Designing a minibinder for the molybdenum cofactor carrier

The binder covers a mixed surface on the molybdenum cofactor carrier: a proline-glycine loop, one face of the helix that follows, and aromatic side chains on two strands, with charged residues among them.

Target sequence: MAKASPLRLLLIVTGSTLRAEEMDRPLGYYLKQRIEGILSASADQAGSKLGHDLSDYQVRVIADFRWIHDEFLQSLPTISLGGPGVNALAHRWLEEVPISLAFNDRYFIQMDPDLNEPRVSIWGMDNPTTQIAVSIFLDRFLPPFLERCTLVPATSFDLDDEGEGEAETDPDEAEDD

Starting binder, 71 residues: DLSEEEIREREIMLQAVMRFLKKLLKQAKKSGNKKFAKKILKLMKKIAKVLETGEGFEEAMQEFFKVVKEA

Co-folded model of the target and the binder:
Amino acid sequence: MAKASPLRLLLIVTGSTLRAEEMDRPLGYYLKQRIEGILSASADQAGSKLGHDLSDYQVRVIADFRWIHDEFLQSLPTISLGGPGVNALAHRWLEEVPISLAFNDRYFIQMDPDLNEPRVSIWGMDNPTTQIAVSIFLDRFLPPFLERCTLVPATSFDLDDEGEGEAETDPDEAEDD
Amino acid sequence: DLSEEEIREREIMLQAVMRFLKKLLKQAKKSGNKKFAKKILKLMKKIAKVLETGEGFEEAMQEFFKVVKEA
Repeated sequence: MAKASPLRLLLIVTGSTLRAEEMDRPLGYYLKQRIEGILSASADQAGSKLGHDLSDYQVRVIADFRWIHDEFLQSLPTISLGGPGVNALAHRWLEEVPISLAFNDRYFIQMDPDLNEPRVSIWGMDNPTTQIAVSIFLDRFLPPFLERCTLVPATSFDLDDEGEGEAETDPDEAEDD
Repeated sequence: DLSEEEIREREIMLQAVMRFLKKLLKQAKKSGNKKFAKKILKLMKKIAKVLETGEGFEEAMQEFFKVVKEA
């Protein structure tokens, strides 16, 4: 193909601490696999507008520091996993005062009830409660979240574009105190 | 026993929660919801004690989730 293919990205963002890499990143890949299964099932419903609009989506698991330093990634539909102690994105979004959809006393799912932005932050006080929150999100909130994602314009760029964020933010350059 | 890294992660989390609660307290006072404002202030004092002593993290976070649910 001489021309870049349209691409729709759904981001799953996890923290970069040792504990986040051990606990939240595997949960991120689990969530990715579950969403990919739903996208595949939606594509099997040929002829539906929802299935067609979702067929271009790819799910990527990325580190919070990539999201924080990349304005393009910040414009994409995003699911944040892990609490503000380990995930800079969760930390940022907690300080913004939009509504939470918390369902019990040990975890919550932070998402705009109007879905003006396709953004959600999911965490609990520990990993088992975060897993429960992910399960609830998959069951109850993912369908409207994916429906909202169909309203995001597809992006034309090269298939290797995911590396550009690292070129803009060199970890060595971040030490310019 | 918590590692040094786990302690630091809890401190970062509680500091973020404290900043959120300060904003929520301001909103509760502006709206005249004195009962909710008092609940928020009590929770902020509990979190400050957890930051000082290192004890009571789970209880404080449970109360935080309940406060967020009520907001």

Binder helix 1 runs from target R19 across P84, G85 and V86 to H91, L94 and E95. Helix 3 lies against target D105, F108, W123 and M125. Nothing here is measured in a lab; structures and outcomes are all computed predictions. Each mutant is compared with its parent, the best design so far.

1. M13->G + Q62->R is a probable wash on this target. Binder M13 rests on target P84 and W123, whereas glycine only grazes P84 and G85. Binder R62 makes firmer contact with target M125 than the glutamine does, but brings its positive charge near target R106. The effects may be small or may cancel, and the parent stays.

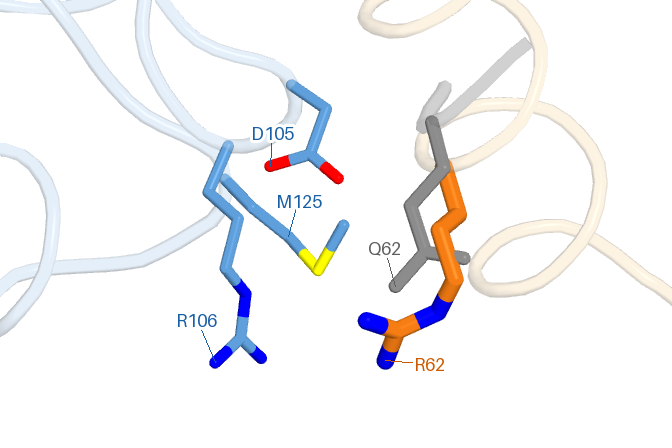
Q62->R beside target D105, R106 and M125, with the old side chain gray, the new one orange and target residues blue. Only one of the repeated predictions is pictured each time, with dashes for its possible hydrogen bonds; the discussion ignores those that don't recur across predictions.

2. F65->D + K66->R makes predicted binding far weaker. In the parent, F65 spreads over target residues 105 to 108 and 123 to 125, and K66 leans on target D105. The mutant cannot be placed reliably. A plausible cause is trading a broad ring for a short acid beside target D105, though the two mutations are not separated here.

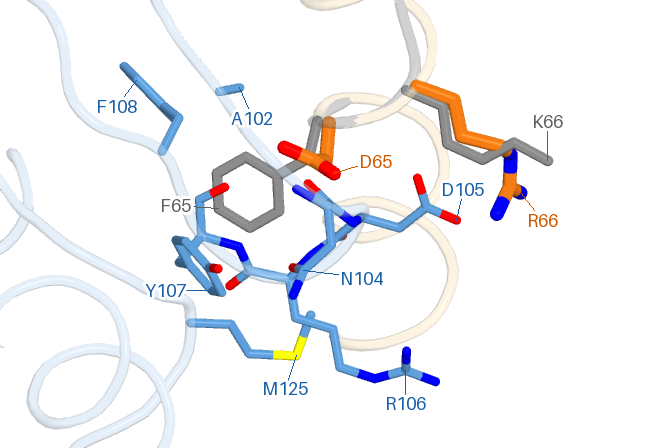
F65->D + K66->R laid onto the parent's pose, near target D105, F108 and M125.

3. The predicted effect of F20->L + M61->F is neutral for binding. Binder L20 keeps the contact with target L94 and adds I99, while binder F61 keeps target W123 and adds M125. Elsewhere, binder E5 and E9 lose their hydrogen bonds to the target's L18 backbone and T17, perhaps offsetting the extra packing. Neither mutation is kept.

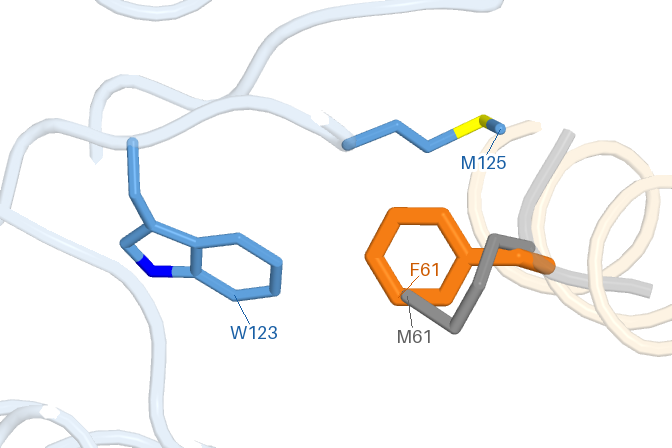
M61->F with target W123 and M125.

4. The F20->K + K66->R mutant is expected to be better able to bind the target. Like the phenylalanine, binder K20 lies against target L94, but it also donates a hydrogen bond to that residue's backbone: lysine offers both a greasy stem and a polar tip. Binder R66 turns a simple contact with target D105 into a salt bridge. Either could supply the gain, and this becomes the parent.

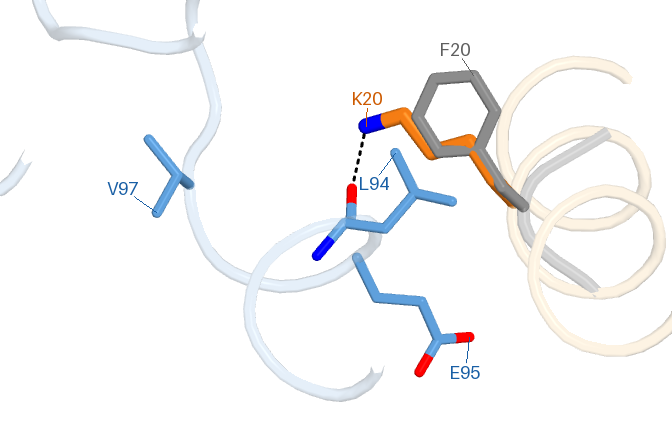
F20->K with target L94, E95 and V97.

5. I12->Y + K69->R is likely an improvement. Binder I12 sits on target G85; the larger tyrosine also reaches target H91, and its backbone hydrogen-bonds to that histidine. Binder R69 settles onto target F103, which the lysine only brushes. The wider coverage seems to outweigh binder M13 losing target W123, and both mutations pass into the new parent.

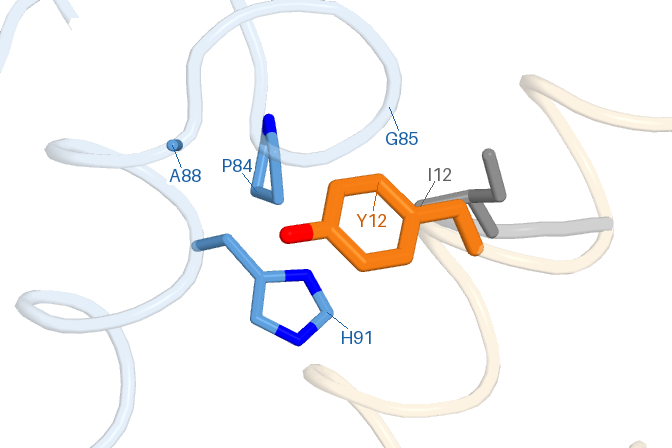
I12->Y with target P84, G85, A88 and H91.

6. A16->Y + M61->F is a probable impairment on this target, and a large one. The parent has A16 against target H91 and M61 on target W123 and M125; the mutant has no dependable pose. Since F61 is tolerated in mutant 3, suspicion falls on the tyrosine, which may not fit where a methyl group sits.

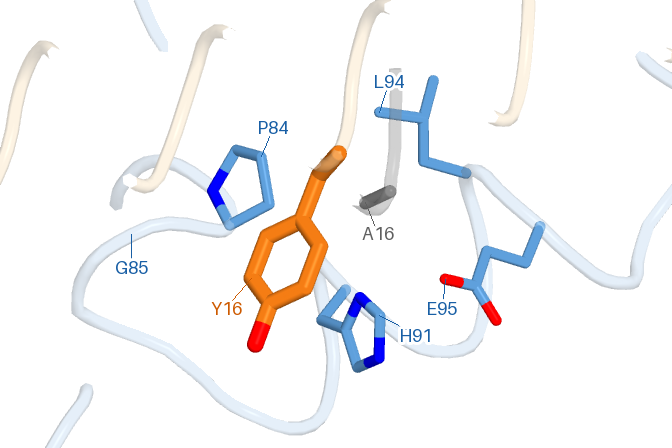
A16->Y with target P84, H91 and L94.

7. R19->Y + F65->Y makes modelled binding much weaker. Binder R19 hydrogen-bonds to target H91 and forms a salt bridge with E95, a charge pairing tyrosine cannot make. At binder position 65, a hydroxyl is added to a ring lodged against target F108, W123 and M125. Either could hurt, and the mutant's placement is too uncertain to say which.

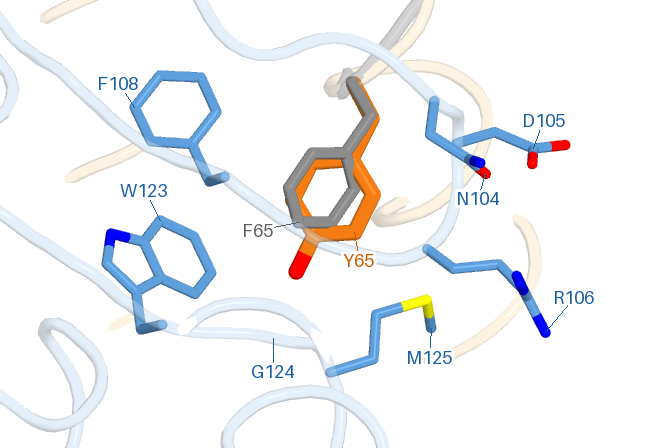
F65->Y overlaid on the parent's pose, with target D105, F108, W123 and M125.

8. The computed effect of E5->R + E58->K is strongly unfavorable for binding. In the parent, E5 only skims target residues 17 to 19, and E58 target M125, so the contacts do not explain why the mutant finds no clear pose. Two charge reversals may upset longer-range electrostatics.

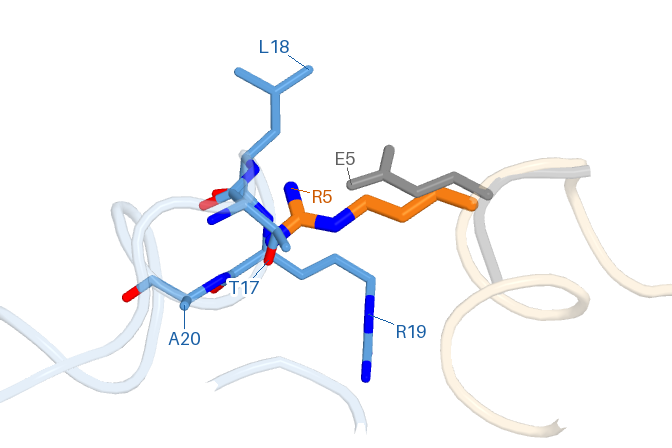
E5->R superposed on the parent's pose, with target T17, L18 and R19.

9. E9->A + M13->F is predicted to leave the binder far less able to bind. Alanine gives up the carboxylate that pairs with target R19 and most of the side chain covering G85 and V86. Phenylalanine may also crowd target P84 and G85, where the flexible methionine lies. No trustworthy complex emerges to check either idea.

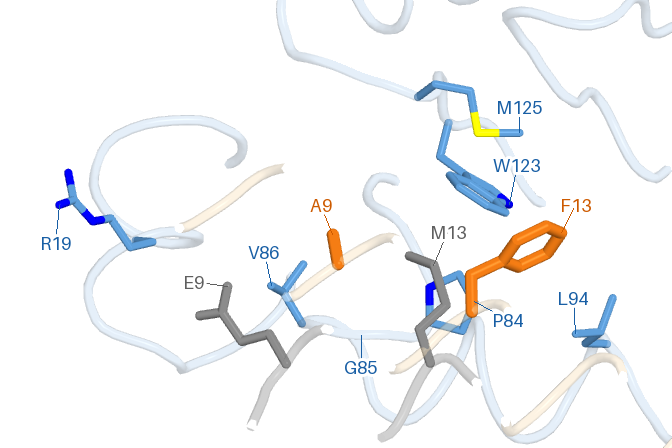
E9->A + M13->F with target R19, P84, G85 and V86.

10. E9->D + K23->E is likely a major setback. Aspartate keeps the charge but is one carbon shorter, so it may fall short of target R19. Glutamate cannot replace the hydrogen bond from binder K23 to the backbone of target E95, and may repel that acid. The new contacts cannot be assigned.

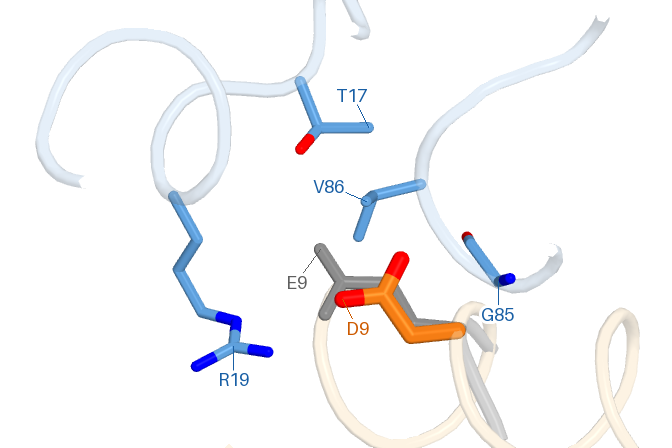
E9->D laid onto the parent's pose, with target T17, R19, G85 and V86.

11. E9->Q + E58->M probably brings a severe impairment on this target. Glutamine keeps the length of binder E9 but lacks the charge for its salt bridge to target R19, while binder E58 has only a glancing contact with target M125 to lose. The pose is again uncertain. The lost bridge is the simpler reading, though position 58 may contribute.

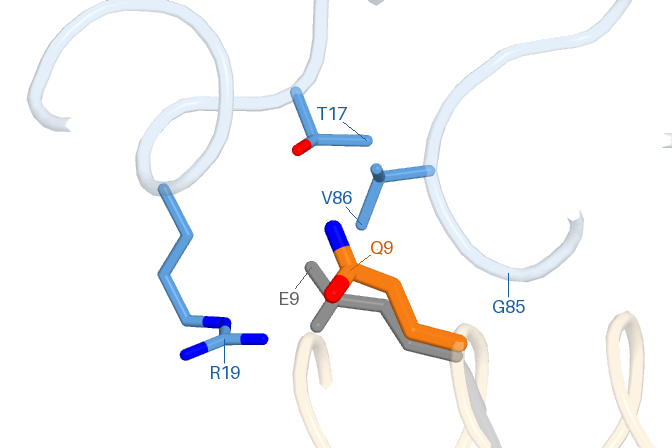
E9->Q overlaid on the parent's pose, with target T17, R19, G85 and V86.

12. A16->L + R69->N makes predicted binding far weaker. Leucine adds bulk where binder A16 meets target H91, and asparagine may be too short to reach target F103 as the arginine does. With no convincing pose, both explanations remain inferences.

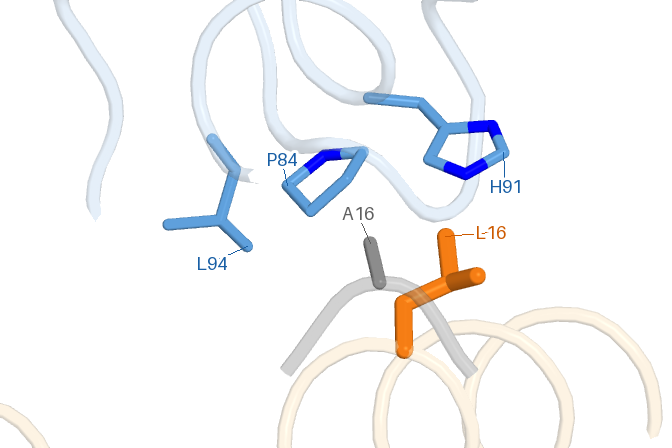
A16->L with target P84, H91 and L94.

13. The modelled effect of A16->M + E58->K is very unfavorable for binding. The mutant has no settled position, and even a flexible side chain may be too large against target H91. However, E58->K, near target M125, also appears in mutant 8, so crowding cannot take all the blame with certainty.

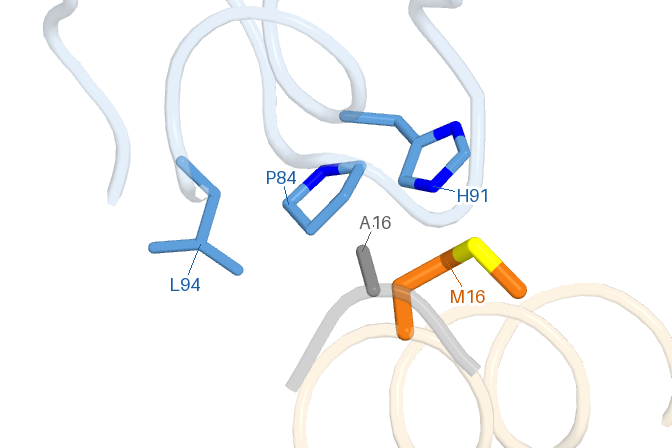
A16->M with target P84, H91 and L94.

14. The E6->R + K23->F mutant is expected to be less able to bind. Binder R6 still lies against target R19, but now sets like charges together. Binder F23 loses the hydrogen bond to target E95's backbone and finds no lasting partner. Binder E9 also slips off target G85, and Y12 loses its hydrogen bond to target H91. New contacts from binder M13 and R69 to target W123 and A102 apparently do not compensate.

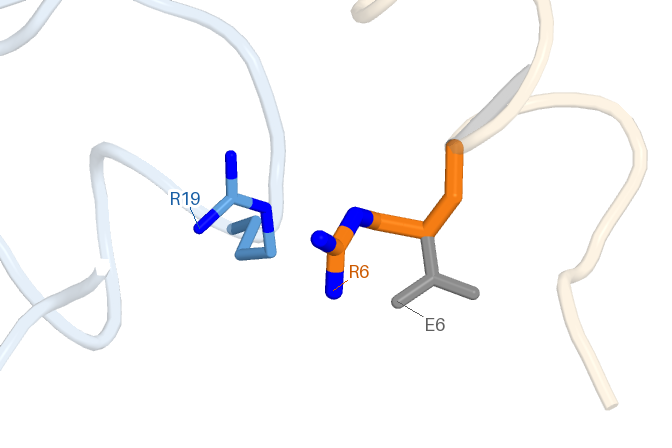
E6->R with target R19.

15. R19->L + E58->R is likely a large setback. Leucine cannot reproduce the polar bonds from binder R19 to target H91 and E95, and position 58 has its charge reversed near target M125. The mutant yields no reliable arrangement, and either change could be responsible.

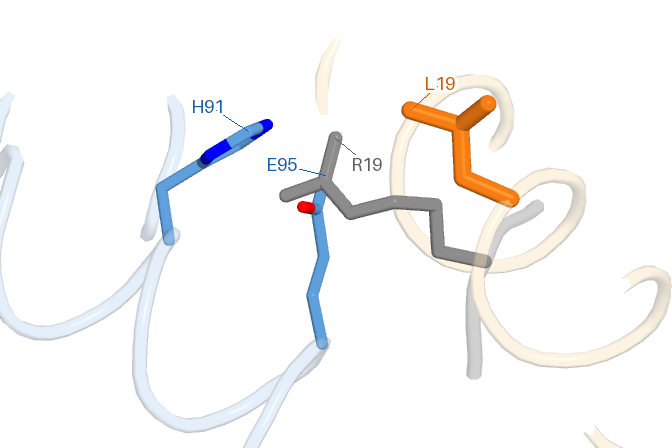
Binder R19->L with target H91 and E95.

The best design is mutant 5, carrying I12->Y + F20->K + K66->R + K69->R. It is predicted to bind far better than the starting design, with moderate confidence in its modelled interface.

Final binder: DLSEEEIREREYMLQAVMRKLKKLLKQAKKSGNKKFAKKILKLMKKIAKVLETGEGFEEAMQEFFRVVREA

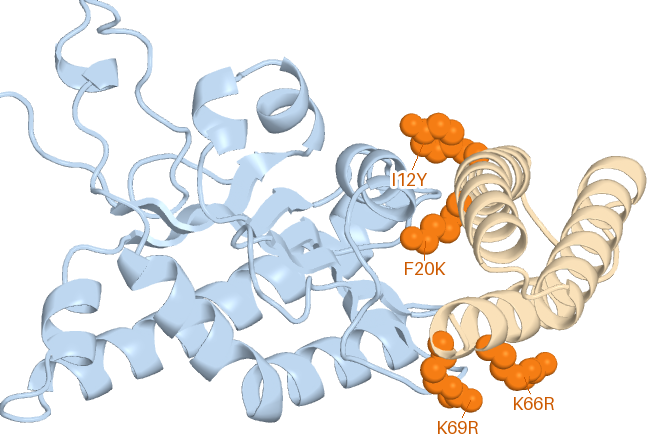
The final complex, with the target pale blue, the binder pale orange and side chains that differ from the start as orange spheres.

Every mutant changes two residues, so preferences at single positions are inferred. On binder helix 1, the predictions favor glutamates at 6 and 9 facing target R19, tyrosine at 12 spanning target G85 and H91, and a small alanine at 16. Long basic side chains at binder 19, 20 and 23 suit the target's H91, L94 and E95. On helix 3, they favor hydrophobic residues at 61 and 65 over target W123 and M125, with phenylalanine at 65, and arginines at 66 and 69 for target D105 and F103. They argue against bulk at binder position 16, shortening or neutralizing E9, making F65 more polar, removing the basic groups at 19 and 23, and placing positive charge at 5, 6 or 58.